The binder in this study, an antibody Fv, covered a patch of strands and adjoining loops on the GrpE protein from Spirosomataceae. That surface mixed acidic side chains, hydrophobic ones and stretches of accessible backbone.

The target sequence: MKQLIEIANQLHVLEKKIAKAPDTAQCIRHIQRIKKSLEEMEFTYYSPQGEKYTDSRTDVEANLMGECSDNMRITEVIKPIVMQNNKIVQVGVVIVEAIV

The starting design: VH: EVKLQQSGAELARPGTSVKLSCKASGYDFSYYDLQWIKQRPGQGLEWIGAVSPRSGSTRFSQKFKGKATLTADKSSSTAYMQLSSLSSEDSAVYFCARRGTITDNGRLYKTIYWGQGTSVTVSA VL: DIVMTQSQKFMSTSIGDRVSITCKASQNVGHNVAWYQQKPGQSPKLLIYSATNRLTGVPDRFIGSESGTDFTLTISNMQSEDLADYFCQQDSVSSMAFGAGTKLELK

Structure prediction before any mutation:
């Protein structure tokens, strides 16, 4: 269990780094193949980046950057939401910020 | 497994400062804000503020701006609160705390991981 | 900022009584209210989460209820070990809001 969660954390980090780097299309394909194989084992990880944040949300631990408002978004995902057999085994760790 | 170990009791004179510590273990210290909460004898809980160890940024309730200074040292996984210009109203137990999420019968809910508290006594 | 108001600081009660502790939110907070029990020299302990859900291991005499922005912790058949301070709490990413607490005492 802990090893699979750490694999998901490292895949998440790789996806973030590859998204910033040029000429990485082939690397992305291999990550997607690994992700699909994990999904077939009922093991998934999910980045909620860009999603709305409200305090009622229990699938993430949120850390505020800047001032709070009534329109908050997840602007960075430090750790993904990880699920096994349709149950959360790791809550996401995220940064939230107000949208103007 | 989340554990917050706070420093020992403090005796101080009015007008001085004290620095309290909170050592974290069982999680990655850099990714979670560390909260501080005051409780005077026989009184309720008051949120003081929080520090983000990742950035060093802080937030304070309005009452405690200028009274408390919050810092975090990632290398030692330790958060600090300095209370300045002490008066008798600063005599209290101070908790460090971290937000958490735990599972109860398949449901996720938000909770608080508490330190054991540090007593500060300011004698006139 | 959200303010949680517990209007009664003290309540005198007897073993076996039904006791209701109230807490009012300054705005709509949905179900995001927790109830904590605290005994002298101890950190607060969670009893009720999401306004009405009893944490596993908490006796079924502890009942959380809600109506709009009003939240109630009821203790049916009060026991001697229930003598403690009780706090409502609402959590936000920007701050934590606690009620001032209600202390249960024997008559």
């Amino acid at each position: 269990m802990k090893q699979l969660i750490e694999i998901a954390n490292q895949l998440h980090v790789l996806e973030k780094k590859i998204a910033k780097a040029p000429d990485t299309a082939q690397c992305i394909r291999h990550i997607q193949r690994i992700k699909k194989s994990l999904e077939e084992m009922e093991f998934t990880y999910y980045s909620p980046q860009g999603e709305k944040y409200t305090d009622s949300r229990t699938d993430v631990e949120a850390n505020l950057m800047g001032e709070c408002s009534d329109n908050m978004r997840i602007t960075e995902v430090i750790k993904p939401i990880v699920m096994q057999n349709n149950k959360i085994v790791q809550v996401g760790v995220v940064i939230v910020e107000a949208i103007v | 497994e989340v554990k917050l170990q706070q420093s020992g009791a403090e005796l101080a004179r009015p007008g001085t400062s004290v620095k309290l510590s909170c050592k974290a273990s069982g999680y990655d210290f850099s990714y979670y804000d560390l909260q501080w909460i005051k409780q005077r004898p026989g009184q309720g809980l008051e949120w003081i503020g929080a520090v983000s160890p990742r950035s060093g940024s802080t937030r304070f309730s309005q009452k405690f701006k200028g009274k408390a200074t919050l810092t975090a040292d990632k290398s030692s996984s330790t958060a600090y609160m300095q209370l300045s210009s002490l008066s008798s109203e600063d005599s209290a137990v101070y908790f460090c705390a971290r937000r958490g999420t735990i599972t109860d019968n398949g449901r996720l809910y938000k909770t608080i991981y508490w330190g054991q508290g540090t007593s500060v006594t300011v004698s006139a | 900022d959200i303010v949680m108001t517990q209007s009664q600081k003290f309540m005198s009660t007897s073993i076996g009584d039904r006791v209701s502790i109230t807490c009012k939110a300054s705005q709509n907070v949905g179900h995001n209210v927790a109830w904590y029990q605290q005994k002298p020299g101890q950190s607060p302990k969670l009893l009720i989460y999401s306004a009405t859900n009893r944490l596993t291991g908490v006796p079924d005499r502890f009942i959380g209820s809600e109506s709009g922005t009003d939240f109630t912790l009821t203790i049916s058949n009060m026991q001697s070990e229930d003598l403690a301070d009780y706090f409502c709490q609402q959590d936000s990413v920007s701050s934590m809001a606690f009620g001032a607490g209600t202390k249960l005492e024997l008559k």

Every structure and binding outcome here was computed, and none was measured. Numbering runs sequentially along each chain. Binder residues are labelled VH or VL, and unlabelled residues belong to the target.

In the starting model, CDR-H1 lay against Glu61, Asn63, Ile78, Lys79 and Val93, while CDR-H2 reached Leu64 and Glu76. CDR-H3 met Glu61, Ile88 and Val91, and shared the loop around Asp55 with CDR-L3. Each variant was built on the best design so far and compared with it.

The first substitution, VH Lys110Arg, left predicted binding steady. Arginine reproduced lysine's hydrogen bonds to Tyr53 and the backbone of Asp55 and Arg57, so either long, positive donor seemed to fit. The starting design was kept.

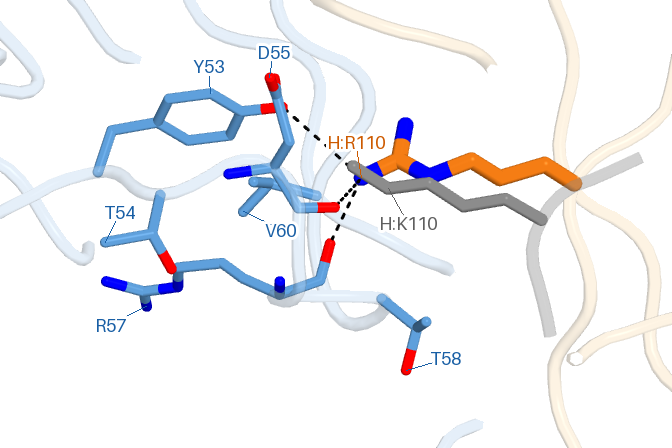
VH Lys110Arg near Tyr53, Asp55 and Arg57, with the old side chain gray, the new one orange and target residues blue. Each close-up shows one of several predicted models, with close polar atoms joined by dashes; only those that persist from model to model count as bonds in the text.

The binder bearing VH Tyr32Asp and VH Gly100Phe was predicted to engage the target far less tightly. VH Tyr32 had rested on Glu61 and Val93, and VH Gly100 had grazed Glu61. The variant could not be placed reliably, so charge repulsion and crowding remained guesses.

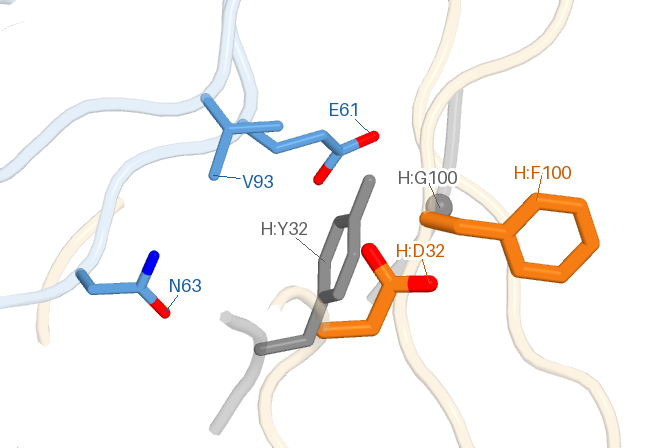
VH Tyr32Asp and VH Gly100Phe laid onto the earlier pose, with Glu61, Asn63 and Val93.

With VH Tyr31Phe, modelled binding was preserved. The ring still lay on Ile78 and Lys79, and the backbone still bonded to Asn63, suggesting that the hydroxyl was dispensable. VL Asn32 picked up contact with Asp55, but the starting design stayed.

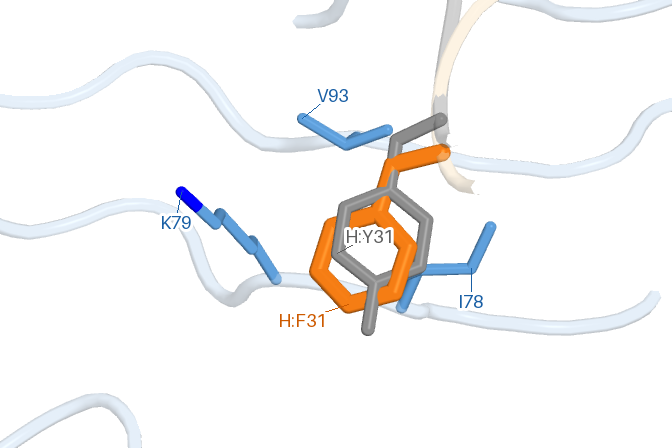
VH Tyr31Phe beside Ile78, Lys79 and Val93.

For VH Arg54Asp with VH Lys110Arg, the predicted verdict was much worse. No dependable pose emerged. Since VH Lys110Arg had been harmless alone, suspicion fell on the aspartate, which replaced a salt bridge to Glu76 with a potentially repulsive pairing.

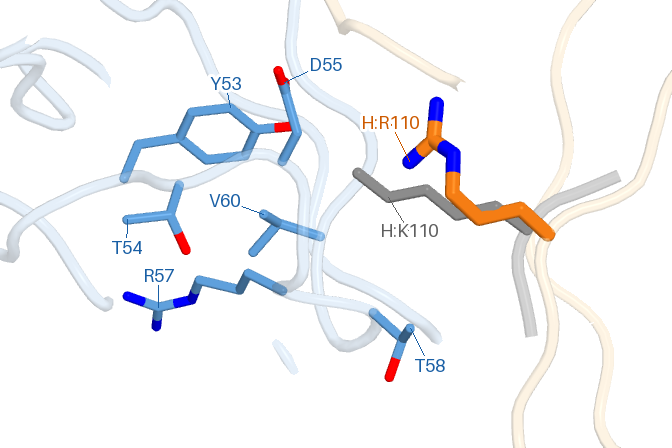
VH Lys110Arg laid onto the earlier pose, near Tyr53, Asp55 and Arg57.

A variant carrying VH Arg54Tyr and VL Val93Ile was expected to bind about as tightly as the starting design. Tyrosine traded the salt bridge for a hydrogen bond to Glu76 and packing against Met65 and Ile95. Isoleucine kept valine's contacts with Tyr53, Ala62, Asn63, Leu64 and Val96, and its backbone bond to Asp55. Neither was adopted.

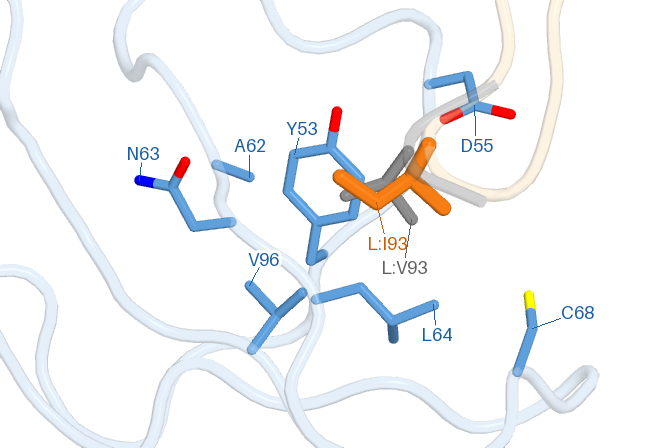
VL Val93Ile among Tyr53, Ala62, Leu64 and Val96.

Pairing VH Tyr31Arg with VL Ser92Asp sharply diminished predicted binding. The tyrosine had covered Ile78 and Lys79, and the serine had hydrogen bonded to Asp55. Each replacement plausibly put like charges together, though the pose was too uncertain to confirm it.

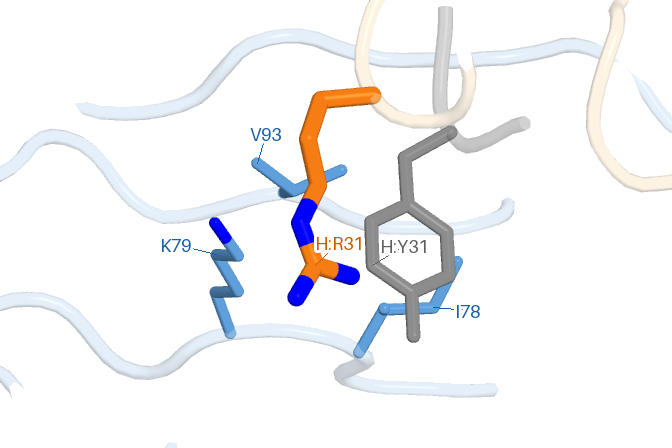
VH Tyr31Arg laid onto the earlier pose, with Ile78, Lys79 and Val93.

Under VH Tyr31Leu and VH Lys110Trp, the computed verdict worsened. Leucine held Ile78 and the backbone bond to Asn63 but missed Lys79. Tryptophan lost all of lysine's hydrogen bonds and only brushed Asp55 and Thr58. Packing on Asn63 and Leu64 also slipped elsewhere, and either substitution could have contributed.

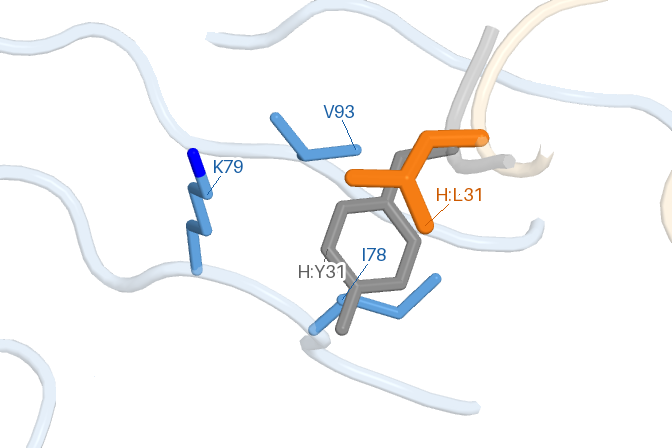
VH Tyr31Leu beside Ile78, Lys79 and Val93.

The binder with VL Asn32His was predicted to hold the target about as tightly as before. Asparagine had skimmed Asp55 and Ser56, whereas histidine settled against Ser56. This peripheral contact apparently added little, and the starting design remained the best so far.

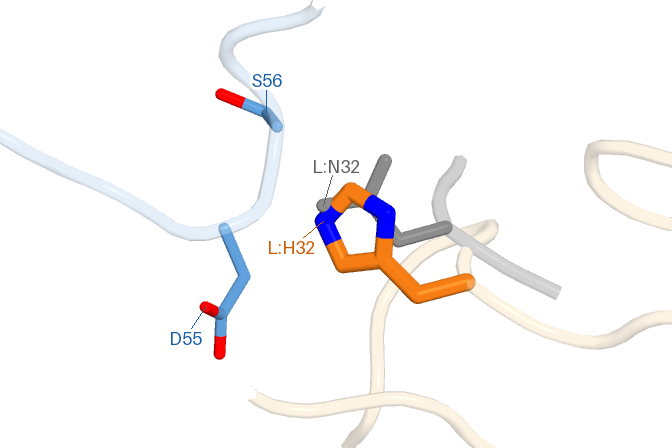
VL Asn32His next to Asp55 and Ser56.

Combining VH Thr101Val and VL Ser94Ala preserved modelled binding. Valine gave up threonine's side-chain hydrogen bond to Glu61, kept the backbone one, and packed against Thr58, Glu61 and Val91. Alanine touched Cys68 as serine had. The VH Arg54 salt bridge to Glu76 disappeared too, so extra packing may have offset the polar losses. The pair was set aside.

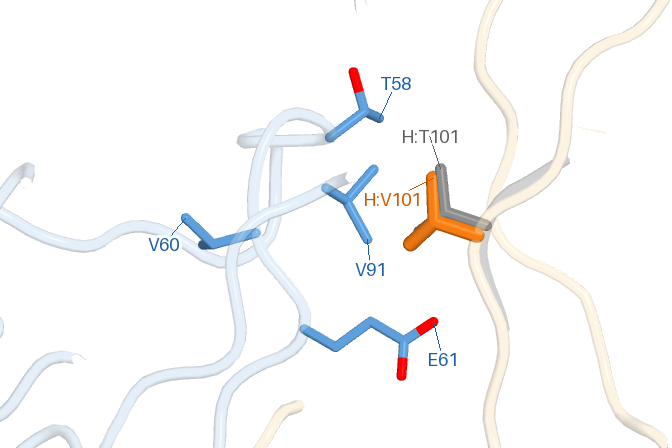
VH Thr101Val with Thr58, Glu61 and Val91.

For VL Asp91Leu, predicted binding improved. Both side chains made only glancing contact with Asp55, and VL Val93 lost its packing on Asn63, so the contacts did not explain the gain. Removing a negative charge near an acidic loop was one possible reason. This variant became the best design so far.

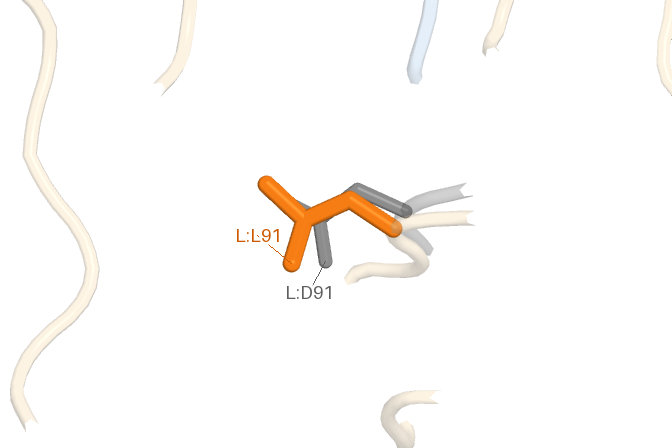
VL Asp91Leu, with no target residue close enough to be drawn.

On that new background, VH Arg99Val was expected to bind less tightly. Old and new residues both scarcely reached Glu61, and VL Val93 regained Asn63. Arginine may have supplied favorable charge at a distance or supported the shape of CDR-H3.

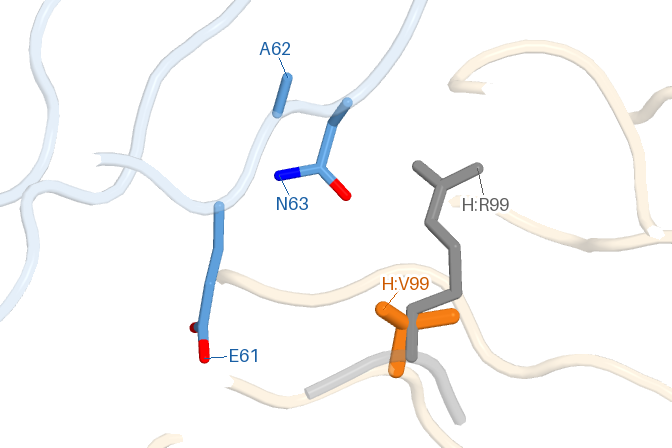
VH Arg99Val near Glu61, Ala62 and Asn63.

VH Arg99Phe also diminished predicted binding. Contact with Glu61 stayed marginal, although VH Arg98 gained a salt bridge to it, VH Thr101 packed against it and VL Val93 again met Asn63. Bulk did not replace arginine, and added contacts did not guarantee a better design.

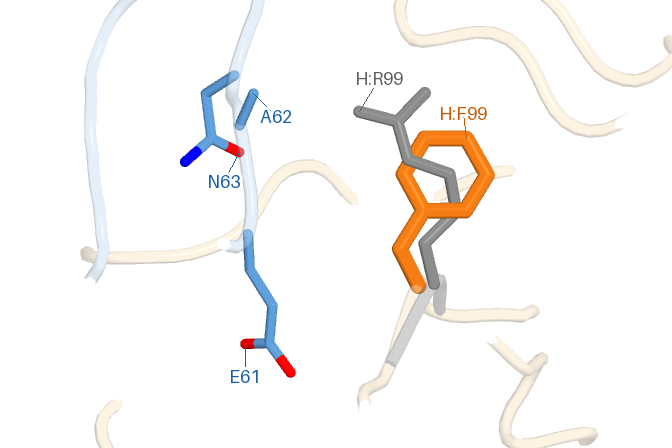
VH Arg99Phe near Glu61, Ala62 and Asn63.

The computed verdict on VH Thr101Ser with VL Asn32Gly was worse. Serine stayed against Val91 and packed on Glu61, but bonded to it through the backbone where threonine had used its side chain. Glycine gave up asparagine's contact with Asp55. The effects of the two trimmed side chains could not be separated.

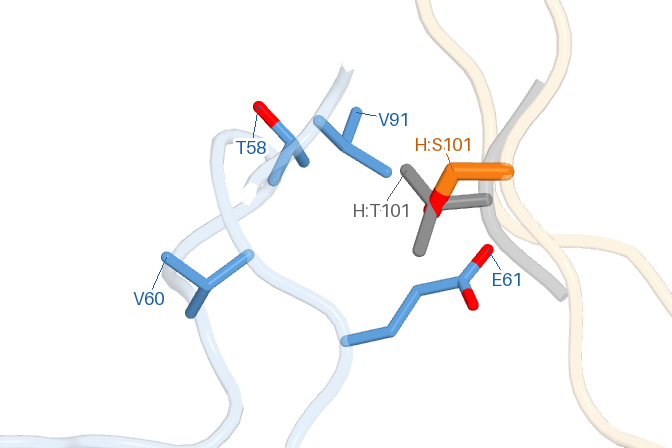
VH Thr101Ser with Thr58, Glu61 and Val91.

The binder bearing VH Thr101Gly and VL Ser92Thr was predicted to engage far more weakly. Glycine lost hold of Glu61 and Val91, while the new threonine pressed more closely on Asp55. Contacts with Asn63, Lys79 and Ile88 were lost as others formed, including hydrogen bonds to Glu61 and Lys87. A more flexible CDR-H3 may have let the interface shift.

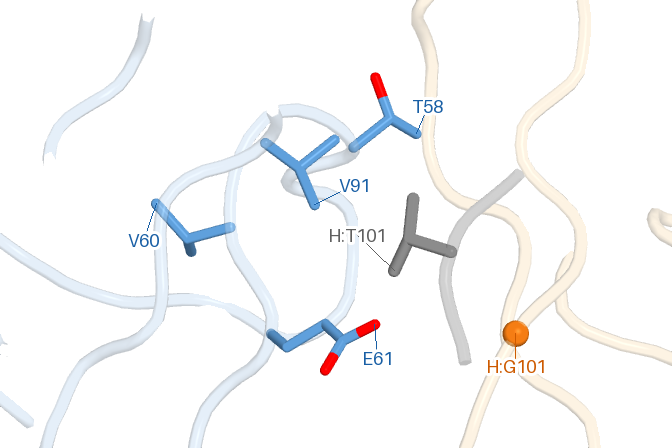
VH Thr101Gly with Thr58, Glu61 and Val91.

With VH Lys110Ile alone, modelled binding fell steeply. Hydrogen bonds to Tyr53 and the Arg57 backbone gave way to packing on Thr58, which VH Leu108 no longer touched. VH Arg99 took up a bond to Tyr53 without rescuing the variant. Read alongside the arginine and tryptophan results, this suggested a need for a long, positive donor.

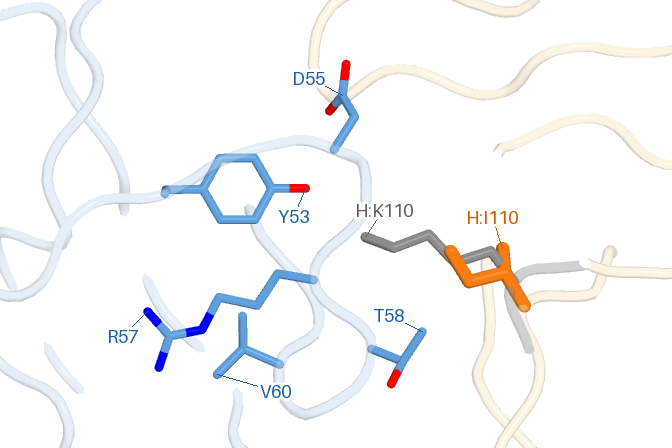
VH Lys110Ile near Tyr53, Arg57 and Thr58.

For VH Asp33Asn with VL Val93Ile, the predicted verdict improved. Asparagine kept the backbone bond to Asn63, packed against that residue and added a hydrogen bond to the Leu64 backbone, something an amide can donate and a carboxylate cannot. Isoleucine extended valine's packing to Asp55 and Val96. Neither was tested alone, so they shared the credit, and both joined VL Asp91Leu in the best design so far.

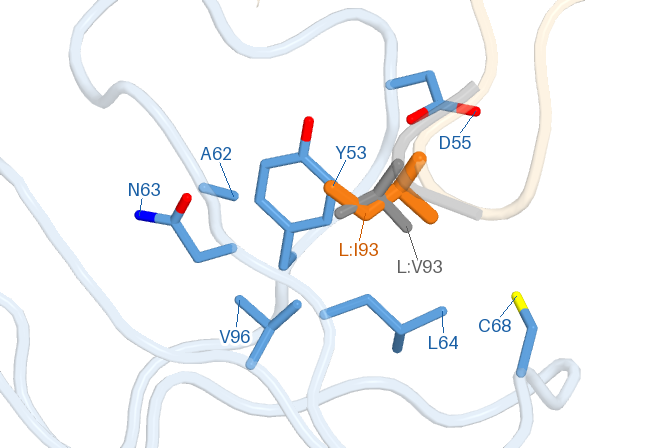
VL Val93Ile among Tyr53, Asp55, Ala62, Leu64 and Val96.

A variant with VH Tyr31Val and VH Leu108Tyr was expected to bind less tightly than that design. Valine kept Ile78 but exchanged Lys79 for Val93, while tyrosine kept Ile88 and Val91 but lost Thr58. VH Arg54 also left Ile78. A new salt bridge from VH Arg98 to Glu61 apparently did not make up for the altered fit.

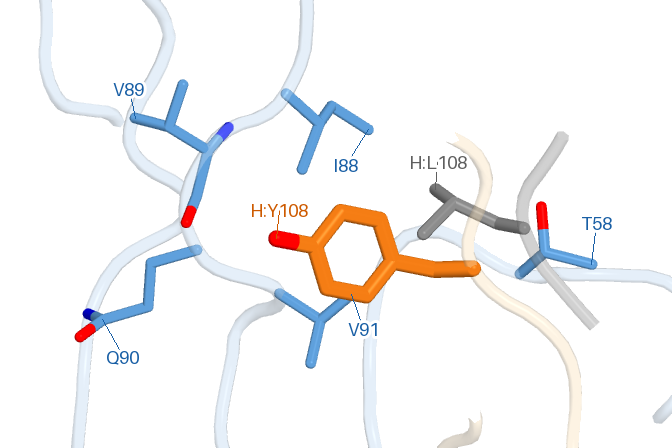
VH Leu108Tyr near Thr58, Ile88 and Val91.

Together, VH Tyr32Trp and VH Arg59His greatly diminished predicted binding. Tryptophan retained Val93 but lost Glu61, histidine touched Leu64 as arginine had, and VL Ile93 stopped packing on Asp55. These modest changes did not fully explain so large a drop, though the bigger ring or the lost charge could have mattered.

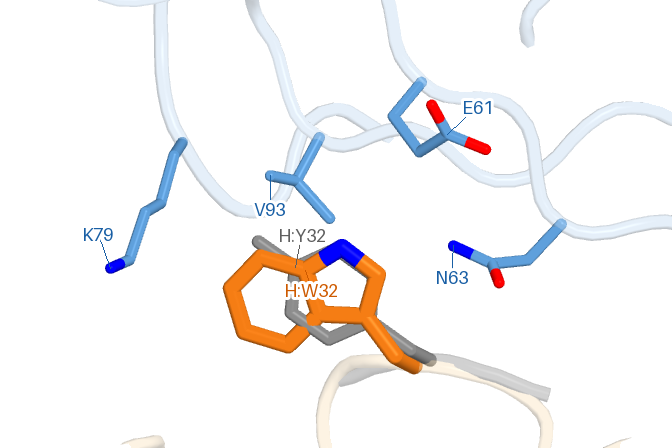
VH Tyr32Trp near Glu61, Asn63 and Val93.

The best design overall carried VH Asp33Asn, VL Asp91Leu and VL Val93Ile. It was predicted to bind far better than the start, with a confidently modelled interface.

Its sequence: VH: EVKLQQSGAELARPGTSVKLSCKASGYDFSYYNLQWIKQRPGQGLEWIGAVSPRSGSTRFSQKFKGKATLTADKSSSTAYMQLSSLSSEDSAVYFCARRGTITDNGRLYKTIYWGQGTSVTVSA VL: DIVMTQSQKFMSTSIGDRVSITCKASQNVGHNVAWYQQKPGQSPKLLIYSATNRLTGVPDRFIGSESGTDFTLTISNMQSEDLADYFCQQLSISSMAFGAGTKLELK

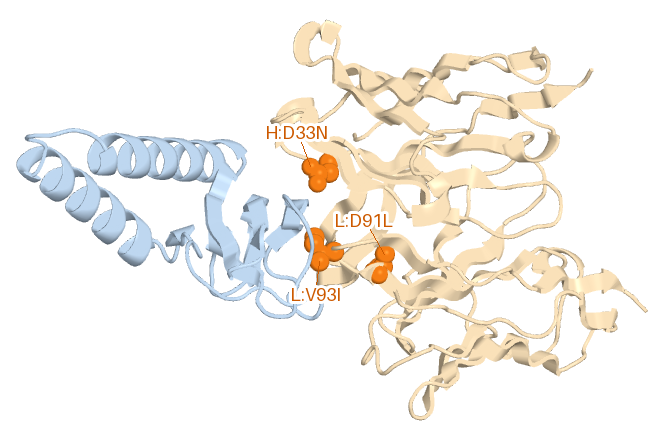
The final complex, with the target pale blue, the binder pale orange and side chains that differ from the start as orange spheres.

For this target, the predictions favored lysine or arginine at VH 110 to bond with Tyr53 and the nearby loop backbone, and an aromatic ring at VH 31 over Ile78 and Lys79. They favored asparagine at VH 33 against Asn63 and Leu64, together with isoleucine at VL 93 among Tyr53, Ala62, Leu64 and Val96. Away from close contact, leucine was preferred to aspartate at VL 91, and arginine to hydrophobic residues at VH 99.

Paired substitutions gave more tentative support to threonine or valine at VH 101 by Glu61 and Val91, arginine or tyrosine at VH 54 by Glu76, and keeping VH Tyr32 and VH Leu108. The models argued against adding acidic residues near Asp55, Glu61 or Glu76, shrinking VH 101, or swapping the hydrogen bonds of VH 110 for hydrophobic bulk.